Nanobody mutants against the quinol monooxygenase YgiN

A long, positively charged arginine stands out among the small residues of a helical patch on YgiN, a bacterial quinol monooxygenase. This patch and a nearby strand form the site for the nanobody examined here. All structures and outcomes are computed, and none comes from a laboratory measurement.

Target: MVKVGLFVRLEARPGKEADVEAFLRDGLAVVQQELATITWYAIKLGPSTYGIFDTFADDAGRQAHLTGRVAAALMGRADELLSQVPVIEKIDILAAK

Starting nanobody: EVQLLESGGGEVQPGGSLRLSCAASGFTLSDYIMSWYRQAPGKQREWVSTIYSDGNTLYAESVKGRFTISRDNAKNTLYLQMSSLRAEDTAVYYCAKLVQIPLSDNRLILKLAYWGQGTLVTVKP

Backbone model:
């Protein structure tokens, strides 16, 4: 049962939109190895705006994701790909289906 | 005081090998995600490799199979073993620590912090 989540917006630099999309699509294979990450969604919010929404059973699983491979890969390429520093929001899940 | 100090660079012929070191002080290196980056003249900084707190590793495609990231917890030191070096590997190499910086109770950023001075690797043509 998921109880907590993370949300982050990713604003692509002009001309980097396709690279951000490719990065996000490639992220699925990496996150599949994270047993504590219950759901993980890579999303497009607008022409240059993307996001990641994911959920966990508890704070320990959420913290493991923040120190995990997807987070590290994102931060390794953030200066190249993104026009803004990603701000990560910690979320309480009020209801889930 | 948190510091990272890179060393071990130098000149090498194509196909040669070097081992870079990153001595960490002020924190326990194995508790954090640590990465190597490089910057060639006139280019943006490029990610090379990452080691996670659990010991798992990840490599950029351009160095996979040639470079190995590792650490020695007793010496609090990160390493990058480079082999089969090519001219395009010429760069200043940096290590960095990934940190979480709280902005509020429920908002944070991830930042690569505590960059050292770097160590120059030159692969002669």
């Amino acid at each position: 049962m998921v109880k907590v989540g993370l949300f982050v917006r990713l604003e692509a630099r002009p001309g980097k939109e396709a690279d951000v999309e490719a990065f996000l699509r490639d992220g699925l294979a990496v996150v599949q190895q994270e047993l504590a990450t219950i759901t993980w969604y890579a999303i497009k919010l607008g022409p240059s705006t993307y996001g990641i929404f994911d959920t966990f059973a508890d704070d320990a699983g959420r913290q493991a994701h923040l120190t995990g491979r997807v987070a590290a890969a994102l931060m390794g390429r953030a200066d190249e790909l993104l026009s803004q520093v990603p701000v990560i929001e910690k979320i309480d899940i009020l209801a889930a289906k | 005081e948190v510091q990272l100090l890179e060393s071990g660079g130098g000149e090498v012929q194509p196909g040669g090998s070097l081992r870079l070191s990153c001595a960490a002080s002020g924190f326990t290196l194995s508790d954090y995600i640590m990465s190597w980056y490089r910057q060639a003249p006139g280019k943006q900084r490029e990610w090379v490799s990452t080691i996670y707190s659990d010991g798992n590793t990840l490599y950029a495609e351009s160095v996979k199979g040639r470079f190995t990231i590792s650490r020695d917890n007793a010496k609090n030191t990160l390493y990058l073993q480079m082999s089969s070096l090519r001219a395009e590997d010429t760069a200043v190499y940096y290590c960095a620590k990934l940190v979480q910086i709280p902005l509020s109770d429920n908002r944070l950023i991830l930042k690569l912090a505590y960059w050292g001075q770097g160590t120059l690797v030159t692969v002669k043509p």

Residues are numbered sequentially along each chain. At the start, the binder's CDR2 loop lies against that arginine, R69, while CDR3 follows the target's strand at I88 and K90.

What does N56Y do in CDR2, where the asparagine rests against target R69 and hydrogen-bonds to it?

Result: Predicted binding is about the same, and the starting design stays. Tyrosine touches R69 without the hydrogen bond, and binder Y37 leaves target G76. A new salt bridge from binder D54 to R69 may offset these losses.

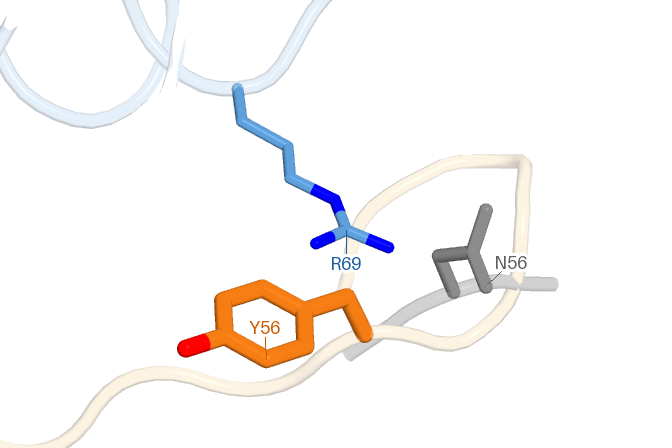
N56Y beside target R69, with the old side chain in gray, the new one in orange and the target in blue. Dashes in these pictures mark polar contacts in a single prediction; the discussion ignores those that don't recur across predictions.

How does Q100W fare, replacing a CDR3 glutamine that lies against target L66?

Result: Computed binding goes down. The tryptophan cannot be placed reliably, so its contacts are unknown, though it may be too bulky for this spot.

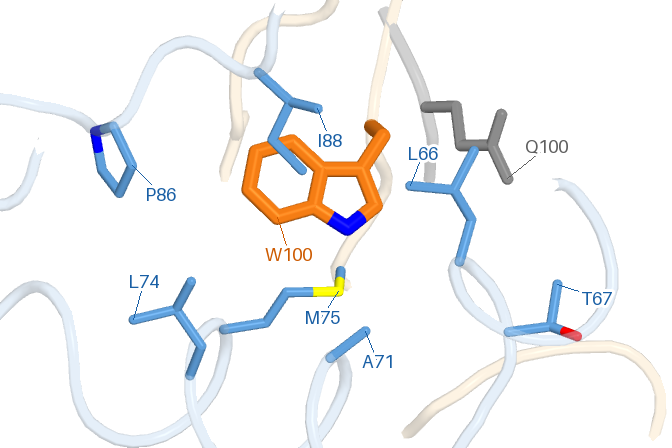
Q100W with surrounding target residues, including L66, M75 and I88.

What about L112S, at a CDR3 leucine that only grazes target M75 and G76?

Result: The predicted effect is neutral, and leucine stays. Serine makes no lasting contact, while binder L58 gains target A73 and binder Y37 loses G76. The leucine probably contributes little to begin with.

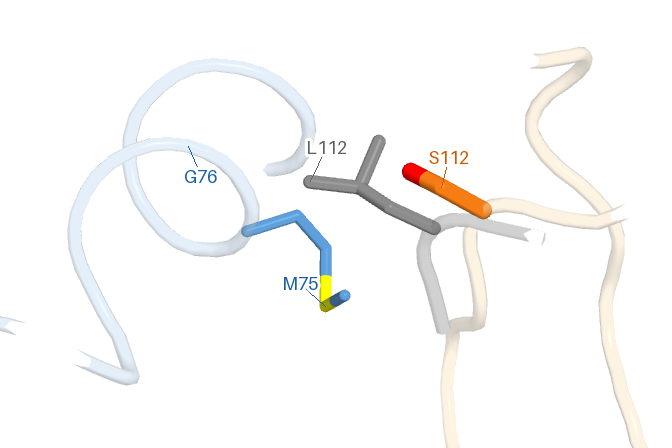
L112S near target M75 and G76.

What if N56A and Q100L come together, replacing the binder's hydrogen-bond partner for target R69 and the glutamine against target L66?

Result: Computed binding hardly moves, and neither mutation is kept. Alanine just brushes R69, and leucine just brushes target Q63. Neither original contact seems essential, although opposing effects could cancel.

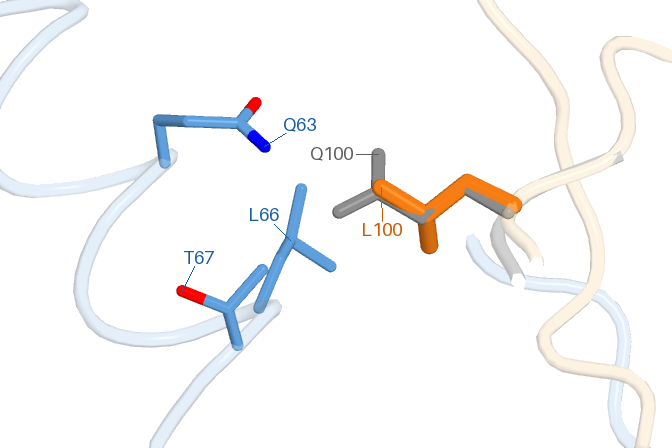
Q100L with target Q63, L66 and T67.

How does L112W compare with the leucine that skims target M75 and G76?

Result: This mutant comes out ahead in the prediction and becomes the best design so far. Tryptophan lightly touches target A72, M75 and G76. Binder L98 gains A72, while binder Y37 and Y52 lose target G76 and G68, respectively. The broad ring may cover the helix better, but such light contacts do not fully explain the gain.

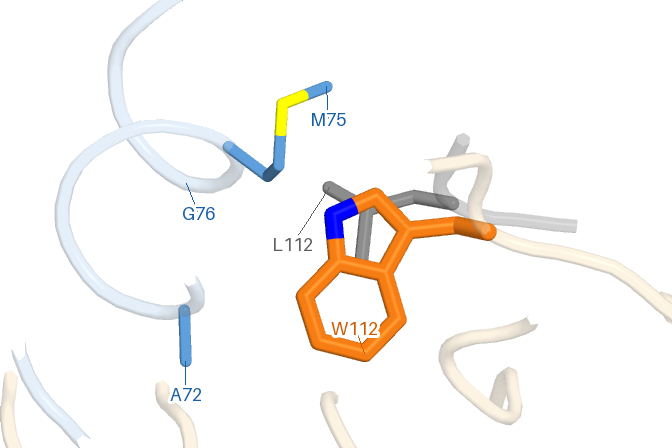
L112W near target A72, M75 and G76.

What follows from pairing L58G in CDR2 with L103P in CDR3, where the first leucine brushes target A73 and the second rests on target V87?

Result: Predicted binding is reduced. Neither replacement holds a contact with the target. Lost nonpolar surface or altered backbone flexibility could be responsible, and the two mutations cannot be judged separately.

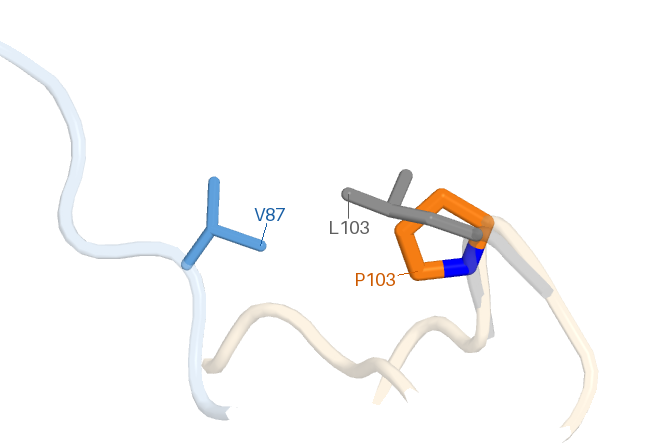
L103P beside target V87.

What do S53R and N56W do in CDR2, where the serine has no stable target contact and the asparagine now only grazes target R69?

Result: Computed binding goes up sharply, and both mutations are carried forward. Binder R53 hydrogen-bonds to target T67, and binder W56 lies against target V30 and R69. Binder D54 also forms a salt bridge with R69, while binder L98 loses A72. Arginine's reach and tryptophan's broad face plausibly suit this patch, but the credit belongs to the pair.

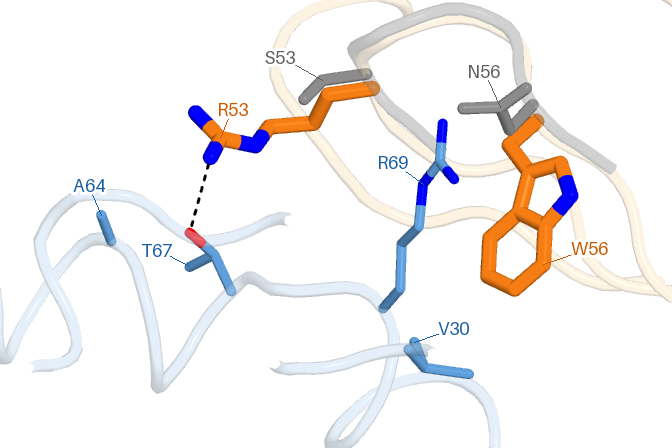
S53R and N56W with target V30, A64, T67 and R69.

What is the effect of I33V, at the CDR1 isoleucine that sits against target T67 and A72?

Result: The predicted effect is negative. Valine keeps A72 but loses T67, probably because it is one carbon smaller.

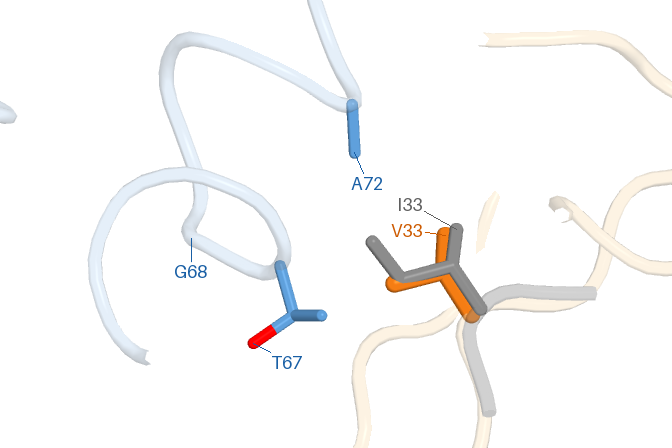
I33V near target T67, G68 and A72.

And I33Y, which puts an aromatic ring in place of that isoleucine against target T67 and A72?

Result: The mutant comes out behind in the prediction. Tyrosine touches target T67, G68 and A72 and hydrogen-bonds to the T67 backbone. These added contacts do not explain the decline, though the position may demand a particular shape.

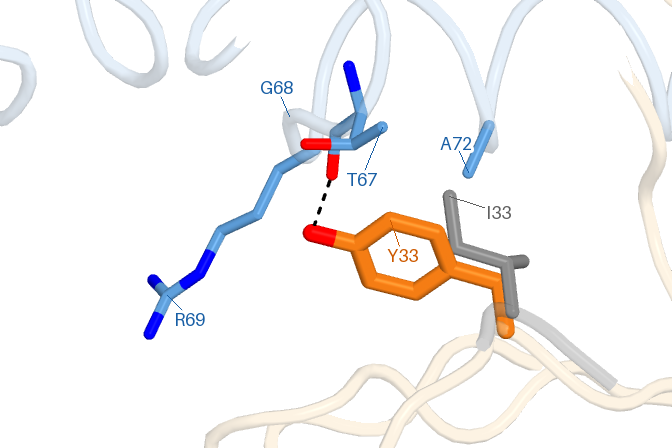
I33Y with target T67, G68, R69 and A72.

What does L108I change in CDR3, where leucine contacts target L66 and I88 and shares a backbone hydrogen bond with I88?

Result: Predicted binding is essentially unchanged, so leucine remains. Isoleucine preserves these interactions, suggesting that either branched side chain fits.

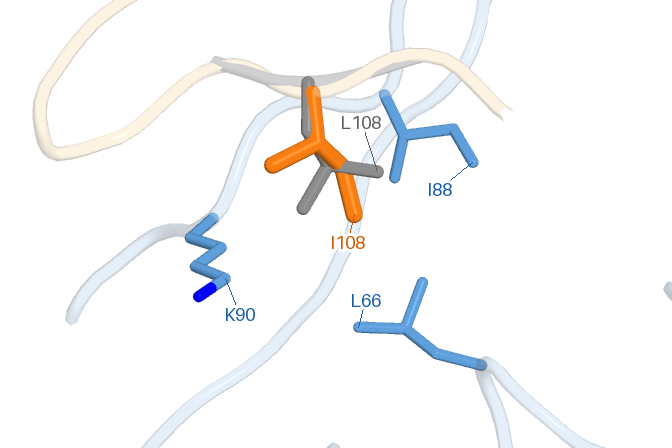
L108I among target L66, I88 and K90.

How does W112F fare, given that the binder's tryptophan now rests on target M75 and hydrogen-bonds to its backbone?

Result: Computed binding goes down. Phenylalanine still touches M75 but has no ring NH to donate a hydrogen bond, a likely reason for tryptophan's advantage.

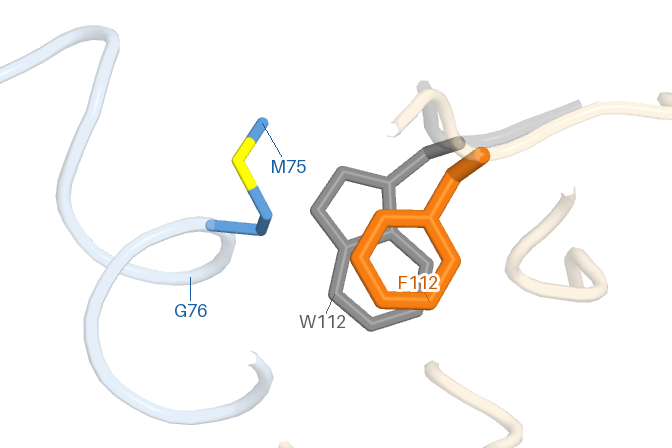
W112F beside target M75 and G76.

What happens with L98F, at a CDR3 leucine lying against target M75?

Result: Predicted binding is greatly reduced. Phenylalanine touches target A71, A72 and M75, and binder L110 gains target L66. However, binder W47, W56 and L58 lose target G76, V30 and A73, respectively. The larger ring may act as a wedge, gaining local contact while displacing other parts of the interface.

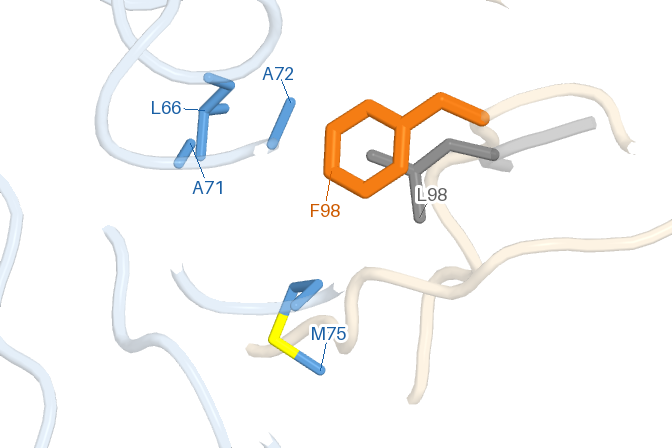
L98F with target L66, A71, A72 and M75.

What about Y52T in CDR2, where tyrosine lies against target R69 and A72 and hydrogen-bonds to the R69 backbone?

Result: The predicted effect is strongly positive, making this the best design so far. Threonine retains only a packing contact with R69, but binder R53 now packs against target T67 and binder L58 reaches A72. The smaller side chain may let its neighbors settle onto the helix.

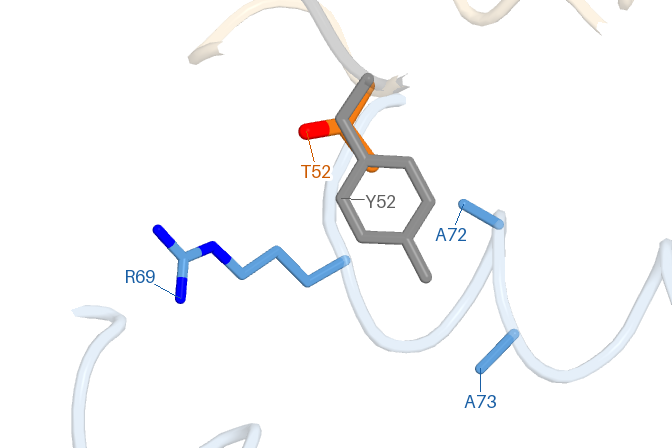
Y52T near target R69, A72 and A73.

What does W112V do to this design, whose tryptophan still contacts target M75 and bonds to its backbone?

Result: It falls behind in the prediction. Valine scarcely reaches M75 and cannot supply the hydrogen bond. As with leucine, serine and phenylalanine, it probably lacks tryptophan's combination of reach and a donor group.

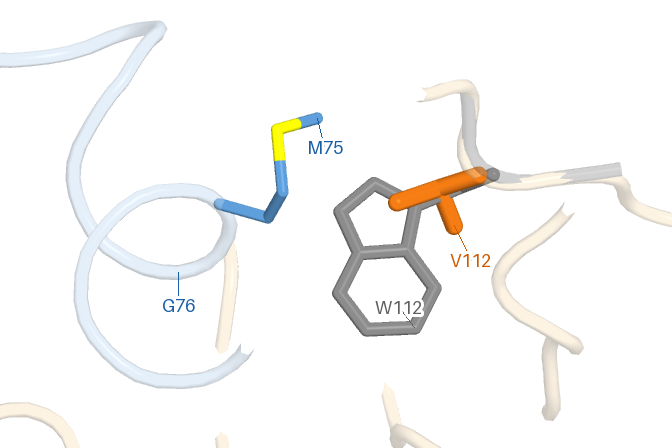
W112V beside target M75 and G76.

How do I33L and L110V fare together, with the CDR1 isoleucine against target T67 and A72 and the CDR3 leucine spanning target M75 and I88?

Result: Computed binding drops. Binder L33 keeps both contacts, but V110 retains only I88. Binder R53 also stops packing against T67, and binder L108 loses target L66. Shortening position 110 may loosen the fit between helix and strand, though either mutation could contribute.

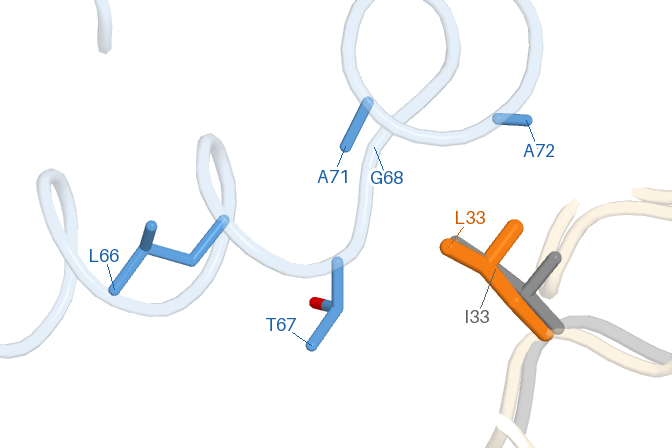
I33L with nearby target residues, including T67 and A72.

What comes of R53K with N106R, where the CDR2 arginine packs and hydrogen-bonds with target T67, and the CDR3 asparagine pairs its backbone with target K90?

Result: Predicted binding stays about level, and neither mutation is kept. Lysine holds the T67 hydrogen bond but loses the packing. Binder R106 preserves the backbone bond and adds a salt bridge to target D92. The effects may cancel, or both may be small.

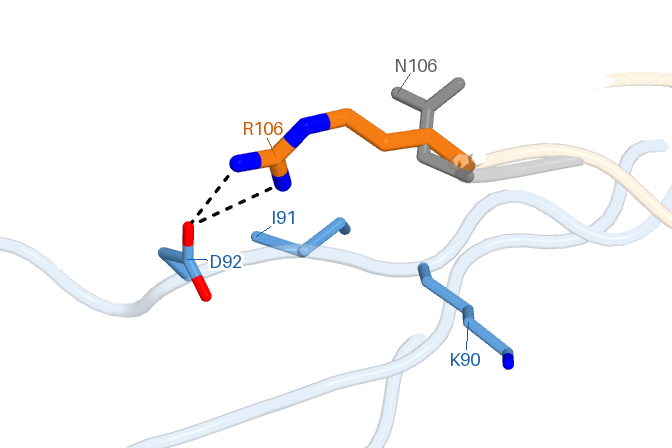
N106R near target K90, I91 and D92.

The best design overall carries Y52T, S53R, N56W and L112W. It comes out far ahead of the start in the prediction, with a confidently modelled interface.

Final nanobody: EVQLLESGGGEVQPGGSLRLSCAASGFTLSDYIMSWYRQAPGKQREWVSTITRDGWTLYAESVKGRFTISRDNAKNTLYLQMSSLRAEDTAVYYCAKLVQIPLSDNRLILKWAYWGQGTLVTVKP

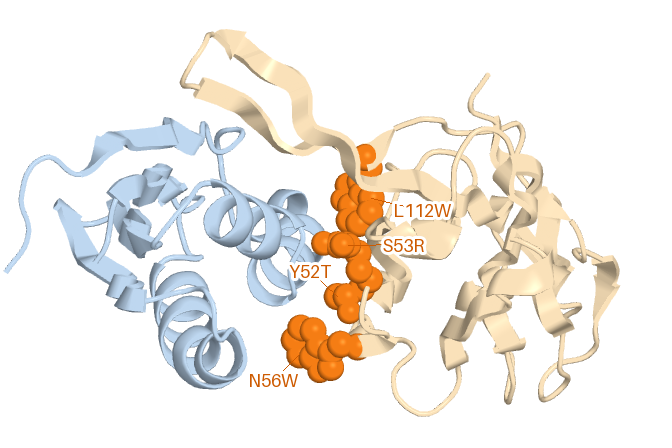
The final complex, with the target in pale blue, the binder in pale orange and side chains that differ from the start as orange spheres.

What does YgiN want from a binder? Around target T67 and R69, the predictions favor a CDR2 with a small threonine at 52, arginine at 53 together with tryptophan at 56, and D54 supplying a salt bridge. Isoleucine is preferred at binder position 33. Around target M75, they favor leucine at 98 and a tryptophan at 112 that can bond to the target's backbone, with binder W47 and L58 covering more of the helix.

Along the target's strand, the modelled interface uses backbone hydrogen bonds from binder positions 106 and 108, which survive the substitutions tried, and nonpolar contacts from binder L103, L108, I109 and L110. The predictions argue against the aromatic replacements tried at 33, 98 and 100, against smaller side chains at 33 and 112 and, less certainly, against giving up the leucines at 58, 103 and 110. Overall, they favor side chains that let their neighbors fit, even over ones that make more contacts themselves.